# Interface mutations in a minibinder against a Kordiimonas CheY-like protein

A phenylalanine on a surface loop marks this site on the target, a CheY chemotaxis protein or CheY-like receiver domain from Kordiimonas. With neighbouring helices it forms a hydrophobic patch bordered by charged residues. All structures and outcomes here are computed predictions, and binding has not been measured.

Target sequence: MQTKKIDFSKLNALIAMSNDQLGRSVWHFLRDQGIGSCMMVTSAKDAVARMQANRFNLYFVDYDLPEFGGVDFIKFLRLCDGDIAEAFAVMVIPSPDKEKVMAARDGGCHEILGLPLTAKLLMTRMTHMIGNPKPFIRAATYIGPCRRREVVRIYHGTDRRNRSRLVNA

Starting minibinder, 71 residues: MSERHRPMTPEERRALVRRIIREHDLTLLEDFILYFLLFDPRVGMTREEAKEFFGPPNDEAVDRVYDLLDE

Co-folded model of the target and the binder:
Amino acid sequence: MQTKKIDFSKLNALIAMSNDQLGRSVWHFLRDQGIGSCMMVTSAKDAVARMQANRFNLYFVDYDLPEFGGVDFIKFLRLCDGDIAEAFAVMVIPSPDKEKVMAARDGGCHEILGLPLTAKLLMTRMTHMIGNPKPFIRAATYIGPCRRREVVRIYHGTDRRNRSRLVNA
Amino acid sequence: MSERHRPMTPEERRALVRRIIREHDLTLLEDFILYFLLFDPRVGMTREEAKEFFGPPNDEAVDRVYDLLDE
């Protein structure tokens, strides 16, 4: 499963974290892997300003993002047009608890990470997320990666009928 | 005010935002401002307060969202 190398040069990442040291840790990891582009911001407002001029397919978002909160930022992301809404989203929760983890999952994150963030953890989780992507769900009450552990998928709105279908969305 | 007993649920607010976005050609910034105003705990933020919060480069977008919410 981890034999396939991620092509980081095709990723354009936005890091939205108020904690500068945490954001730099992610930034250095991505740059060391040869990421296509990577930008850092410290607020949802500044994130949106960057999104107006840039196309990102990977987001790292702090649960404690000021003014708006990380979960609400991801929910907003999922309401955007097509390929913006389908971007990979990783939530970082420095002080996790059950309610925060469930809120992040229900907000539409692909991965939820706690501290400490190591290069090994980041590589393992990104390889899983990108190398075996969950189907993307667009339902009345939820937009984001499938929250089930089953391999059944639905490819909504296309003629790709031989893919999986959602069994219990 | 009859609505002071039952404010909108988060789900109802998301549905409203999706409907407005679908019915109008908004920019990404305008979509964000709309979502923020409907989900911010400071519900009832005035147009002037929103302009101060989002900053002067964004005044036209704020005006567009408030004009839309008025009609």

The binder's second helix lays L28, F32, Y35 and F36 across the patch, which includes the target's loop phenylalanine, F68, and its helical residues V48, F76 and L79. Each variant is made from and compared with the template, the best design up to that point.

## Y35M and F54D

Binder Y35 rests against target F68, D72, F76 and L79 and hydrogen-bonds to D72, while binder F54, in helix 3, lies against target K45. Predicted binding is reduced, and the starting design remains the template. The variant has no reliable placement on the target, so its contacts are unknown. Methionine lacks tyrosine's ring and hydroxyl, a plausible cost, though either mutation could be responsible.

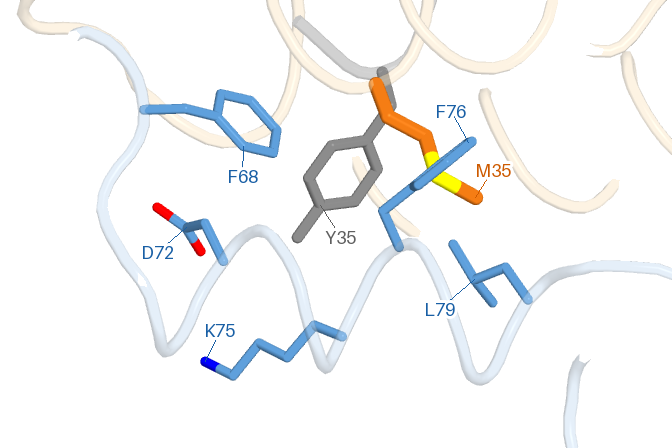
Y35M overlaid on the template's pose, with the old side chain gray, the new one orange and target F68, D72, K75, F76 and L79 blue. Dashes in these pictures mark polar contacts in a single prediction; only those that persist from model to model count as bonds in the text.

## L28S and R42L

In helix 2, binder L28 contacts target M51, Q52 and F76; the binder's loop residue R42 only grazes target E67. The variant is inferior by the score, and its position is uncertain. Small, polar serine probably cannot cover the surface that leucine does.

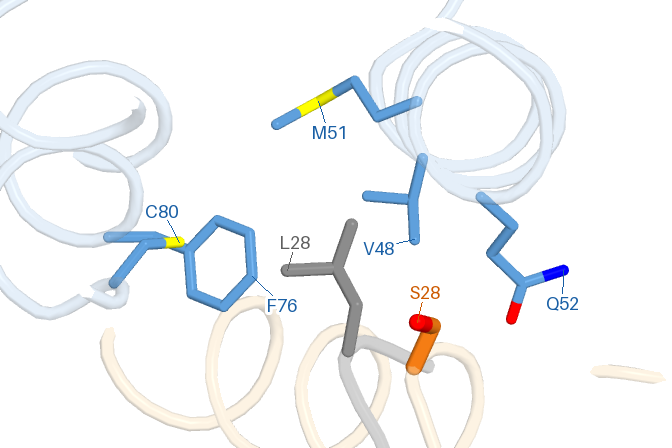
L28S overlaid on the template's pose, near target M51, Q52 and F76.

## Y35W and F53R

Tryptophan replaces the tyrosine bonded to target D72. Arginine replaces F53 of helix 3, which touches target E67 and makes a backbone hydrogen bond to target K45. The pair is expected to hurt, and no dependable complex emerges. Tryptophan is aromatic, but may be too bulky or unable to reproduce the hydroxyl's bond.

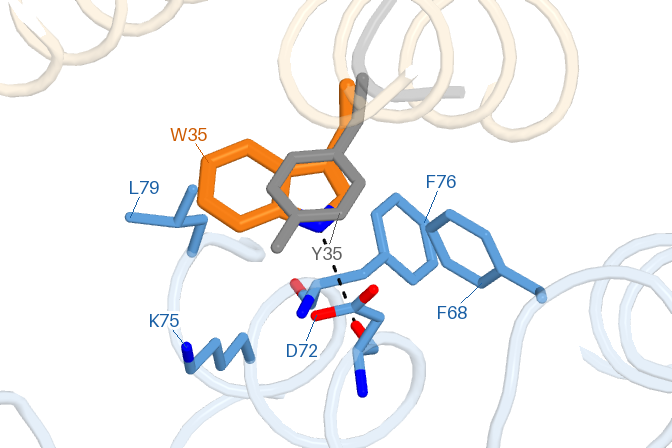
Y35W among target F68, D72, K75, F76 and L79.

## L28V and Y35V

Both binder residues that become valine lean on target F76. Predicted binding falls, with no clear docking geometry. Valine is shorter than either and its beta branch suits helices poorly, so both packing and helix 2 may suffer.

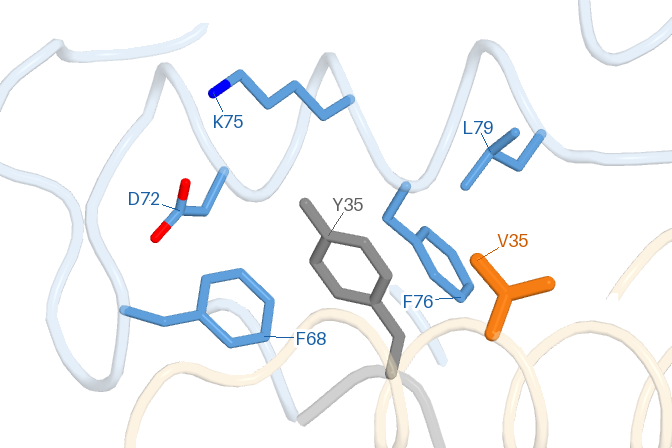
Y35V beside target F68, D72, F76 and L79.

## L29P and F54D

Binder L29, in helix 2, meets target Q52 through packing and a backbone hydrogen bond, and binder F54 adjoins target K45. By the score this variant is inferior, and its contacts cannot be assigned. Proline lacks an amide hydrogen and may disturb the backbone; any attraction between aspartate and K45 appears insufficient to compensate.

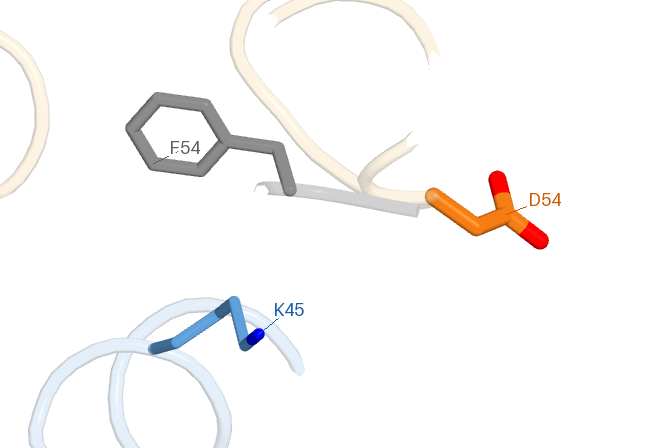
F54D overlaid on the template's pose, beside target K45.

## F36V and F53K

These mutations remove the binder rings that touch target F68 and E67, respectively. They are expected to hurt, and the bound arrangement is unresolved. Valine may fall short of F68, although its effect cannot be separated from the lysine's.

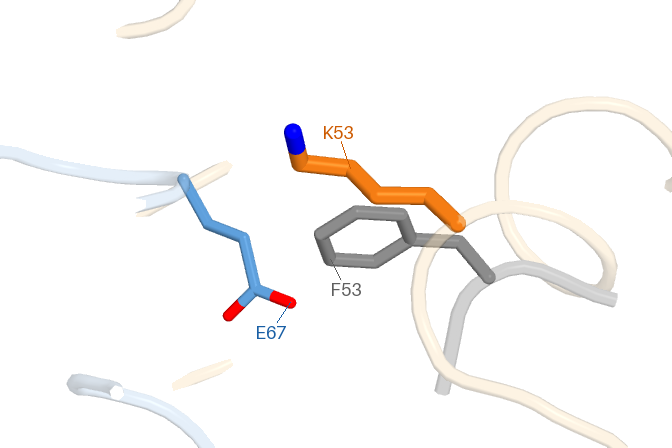
F53K near target E67.

## L28Q and Y35Q

Glutamine replaces binder L28, beside target M51 and F76, and binder Y35, beside target F68 and L79. Predicted binding is reduced, and the binder finds no definite position. Burying polar amides against these hydrophobic residues is likely to be costly.

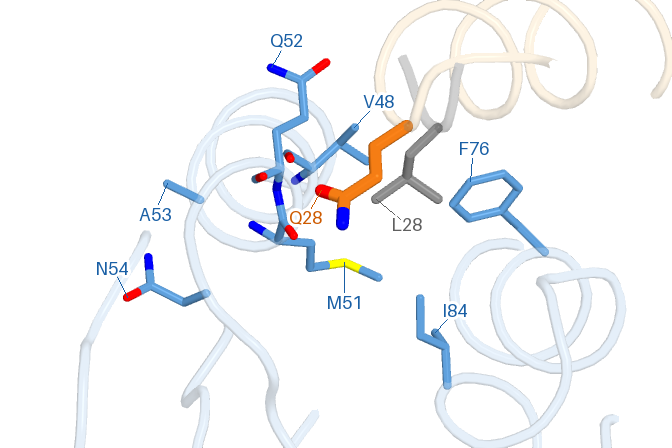
L28Q overlaid on the template's pose, near target V48, M51, Q52 and F76.

## F32M and F53Y

Binder F32 sits centrally among target A44, K45, V48, F68 and F76, while binder F53 borders target E67. The result is inferior by the score, without a trustworthy pose. Flexible methionine may fill the central space less well than a flat ring, though the added hydroxyl could also contribute.

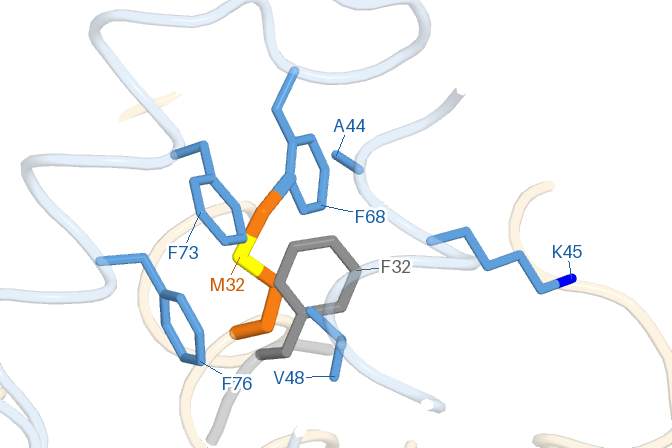
F32M among target A44, K45, V48, F68 and F76.

## L29R and Y35Q

Binder L29 touches target Q52, and binder Y35 spans target F68, D72 and F76. Changing them in this way is expected to hurt. The new contacts are uncertain, but glutamine, although able to hydrogen-bond, probably cannot replace aromatic packing.

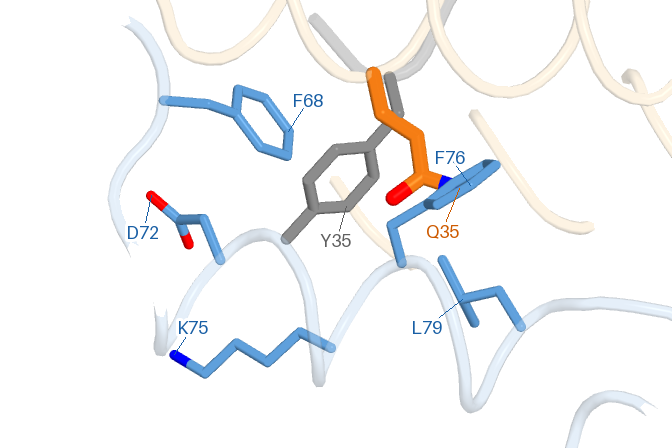
Y35Q overlaid on the template's pose, near target F68, D72, F76 and L79.

## D31E and F54I

Binder D31, in helix 2, brushes target F76, and binder F54 rests on target K45. Predicted binding drops, and the complex is poorly defined. One mutation preserves charge and the other hydrophobicity, and the template's contacts do not explain the loss.

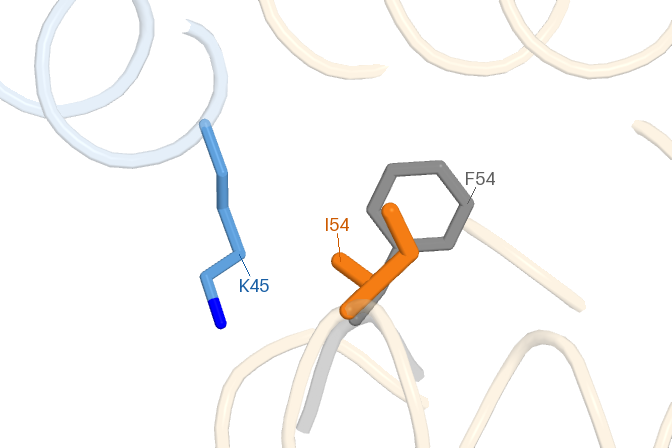
F54I beside target K45.

## F32Q and F54Q

Both binder phenylalanines contact target K45, and F32 also reaches target V48, F68 and F76. The variant scores as inferior and cannot be placed with confidence. A polar amide at the hydrophobic centre is a likely cause.

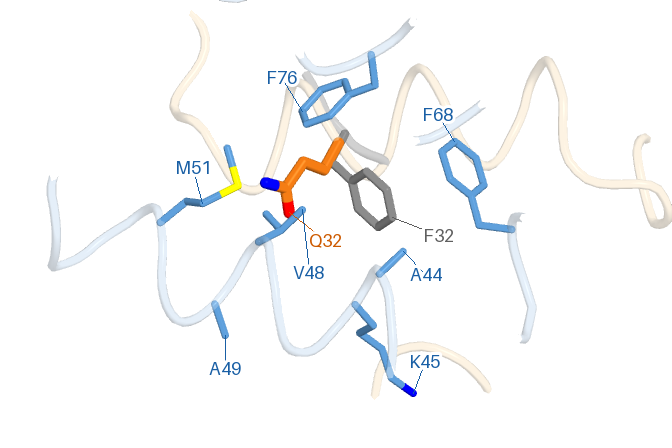
F32Q overlaid on the template's pose, among target A44, K45, V48, F68 and F76.

## L29R and F32L

Arginine replaces the leucine next to target Q52, and leucine replaces the ring next to target V48, F68 and F76. Predicted binding is reduced, leaving no reliable contacts to inspect. Hydrophobicity alone may not suffice at binder position 32, although L29R could equally account for the result.

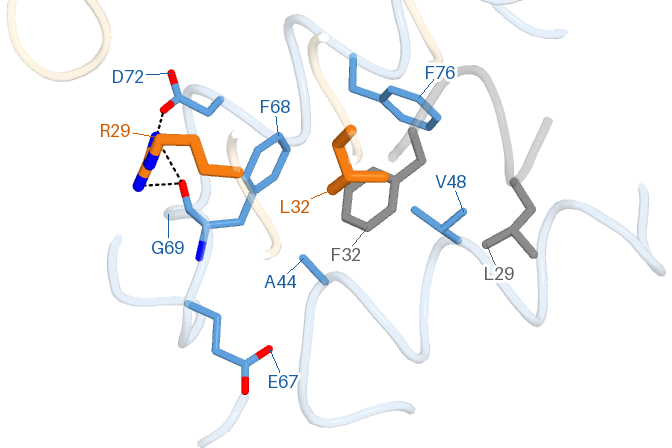
F32L and L29R with target A44, V48, F68 and F76.

## L28I and Y35W

Binder L28, against target M51 and Q52, becomes its isomer, and binder Y35, bonded to target D72, becomes a larger aromatic. The combination is expected to hurt, and its docking is ambiguous. Since both side chains stay largely hydrophobic, altered shape or the missing hydroxyl may be the reason.

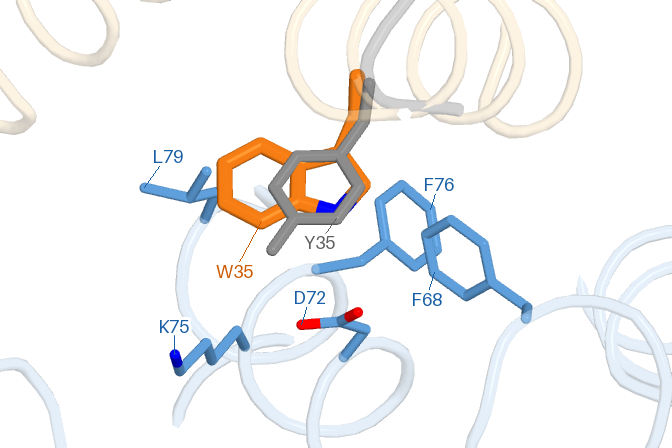
Y35W with target F68, D72, F76 and L79.

## D31K and F39T

Binder D31 has only glancing contact with target F76, and the binder's loop residue F39 has no persistent partner on the target. Predicted binding is greatly improved, and this variant becomes the template.

Binder K31 forms a salt bridge with target D81, while T39 just reaches target F68. Reversing the charge probably suits this acidic edge, which would fit the poor result with D31E. Removing an unpartnered hydrophobic ring may also help, so neither mutation takes sole credit. The gain comes despite losing the backbone bond from L29 to target Q52 and the packing of F54 against target K45.

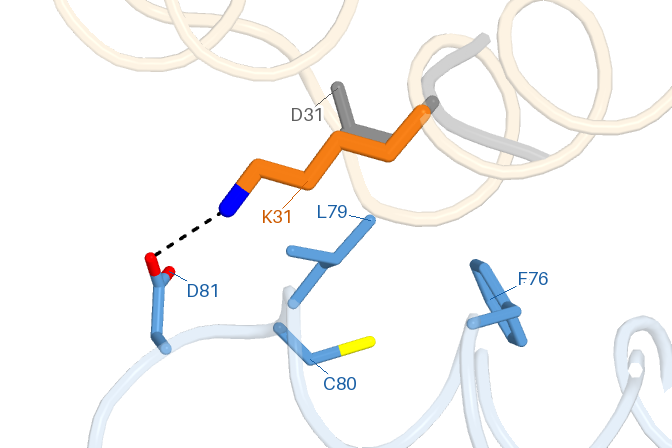
D31K with target F76, L79, C80 and D81.

## H24A and L29G

In the new template, the binder's loop residue H24 makes no lasting target contact, and L29 lightly touches target V48 and Q52. The variant is inferior by the score and is not kept. Contacts at both positions stay as they were, but binder Y35 loses its hydrogen bond to target D72. Glycine may loosen helix 2, with effects farther along it.

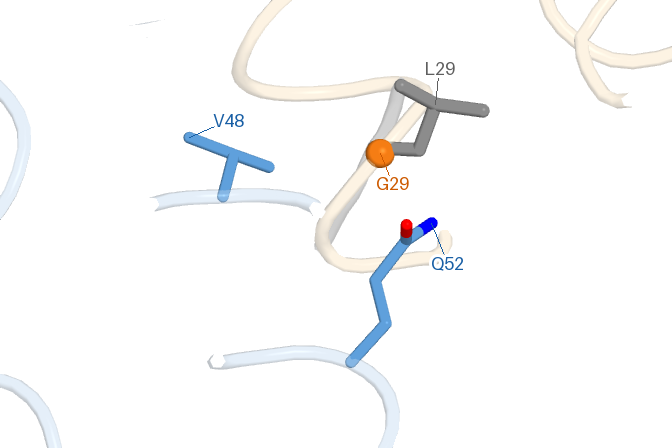
L29G near target V48 and Q52.

## L28F and K31S

Binder L28 covers target M51, Q52 and F76, and binder K31 pairs with target D81. Predicted binding is reduced, so the template stands. F28 extends its packing to target V48 and C80, and binder E11 gains contact with target T141. However, S31 merely skims target F76, and binder F32 loses contact with target K45. The added packing apparently cannot offset the lost salt bridge, or the larger ring may itself shift the helix.

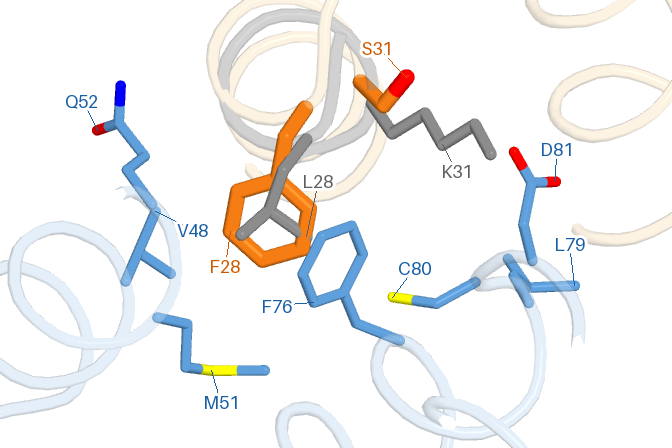
L28F and K31S with target V48, M51, Q52, F76, C80 and D81.

## F36Y and F53E

Binder F36 lies against target F68; binder F53 touches target E67 and bonds through its backbone to target K45. Predicted binding is essentially unchanged, and the template is retained.

Y36 keeps the F68 contact and also reaches K45, as binder F54 does again. E53 preserves the backbone bond and adds packing and a salt bridge with K45, but sits close to the negatively charged E67. Attraction and repulsion may roughly cancel.

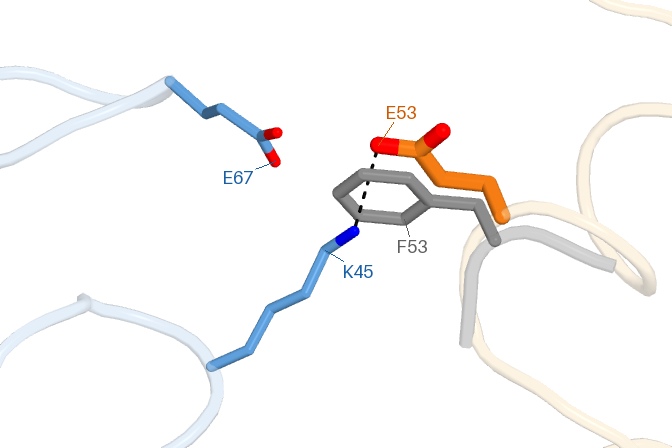
F53E with target K45 and E67.

## T39K and R42H

In the binder's loop, T39 makes marginal contact with target F68, and R42 has no consistent target partner. The variant is far superior by the score, and both mutations are kept.

K39 lies along target F68 and D72, hydrogen-bonds to the F68 backbone and forms a salt bridge with D72. H42 hydrogen-bonds to the backbone of target E67. Elsewhere, binder R14 gains packing against target K75, and binder F53 and F54 against target K45. Lysine's long aliphatic stem and charged tip appear well suited to a ring beside an acid, though the two mutations' shares are unknown.

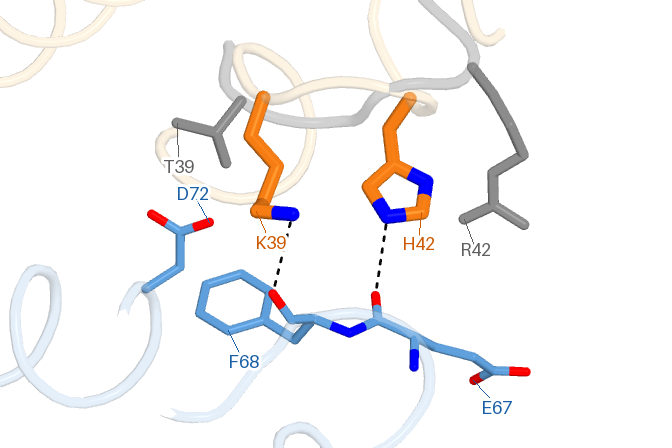
T39K and R42H with target E67, F68 and D72.

## D31K, F39K and R42H together

The best design overall carries D31K, F39K (by way of threonine) and R42H. Its predicted binding is much improved over the start, and its interface is modelled with confidence.

Final sequence: MSERHRPMTPEERRALVRRIIREHDLTLLEKFILYFLLKDPHVGMTREEAKEFFGPPNDEAVDRVYDLLDE

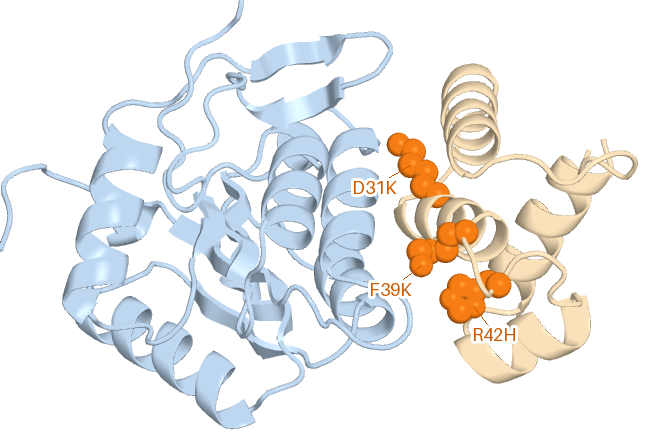
The whole final complex, with the target pale blue, the binder pale orange and side chains that differ from the start as orange spheres.

## What the predictions favor

The predictions favor a hydrophobic face on binder helix 2: leucine at 28 against target M51 and F76, phenylalanine at 32 among target V48, F68 and F76, tyrosine at 35 bonded to target D72, and an aromatic ring at 36 against F68. On the flanks, binder R18 and I21 cover target L79, and F53 and F54 meet target K45. Position 53 tolerates glutamate, at least alongside F36Y.

Around this core, they favor partners for the target's acidic rim and exposed backbone: lysine at 31 for D81, lysine at 39 for D72 and F68, and histidine at 42 for the backbone of E67. They argue against smaller, polar or reshaped side chains at 28, 32 and 35, an acid at 31, and glycine, proline or arginine at 29. Because every variant pairs two mutations, each single-position preference remains an inference.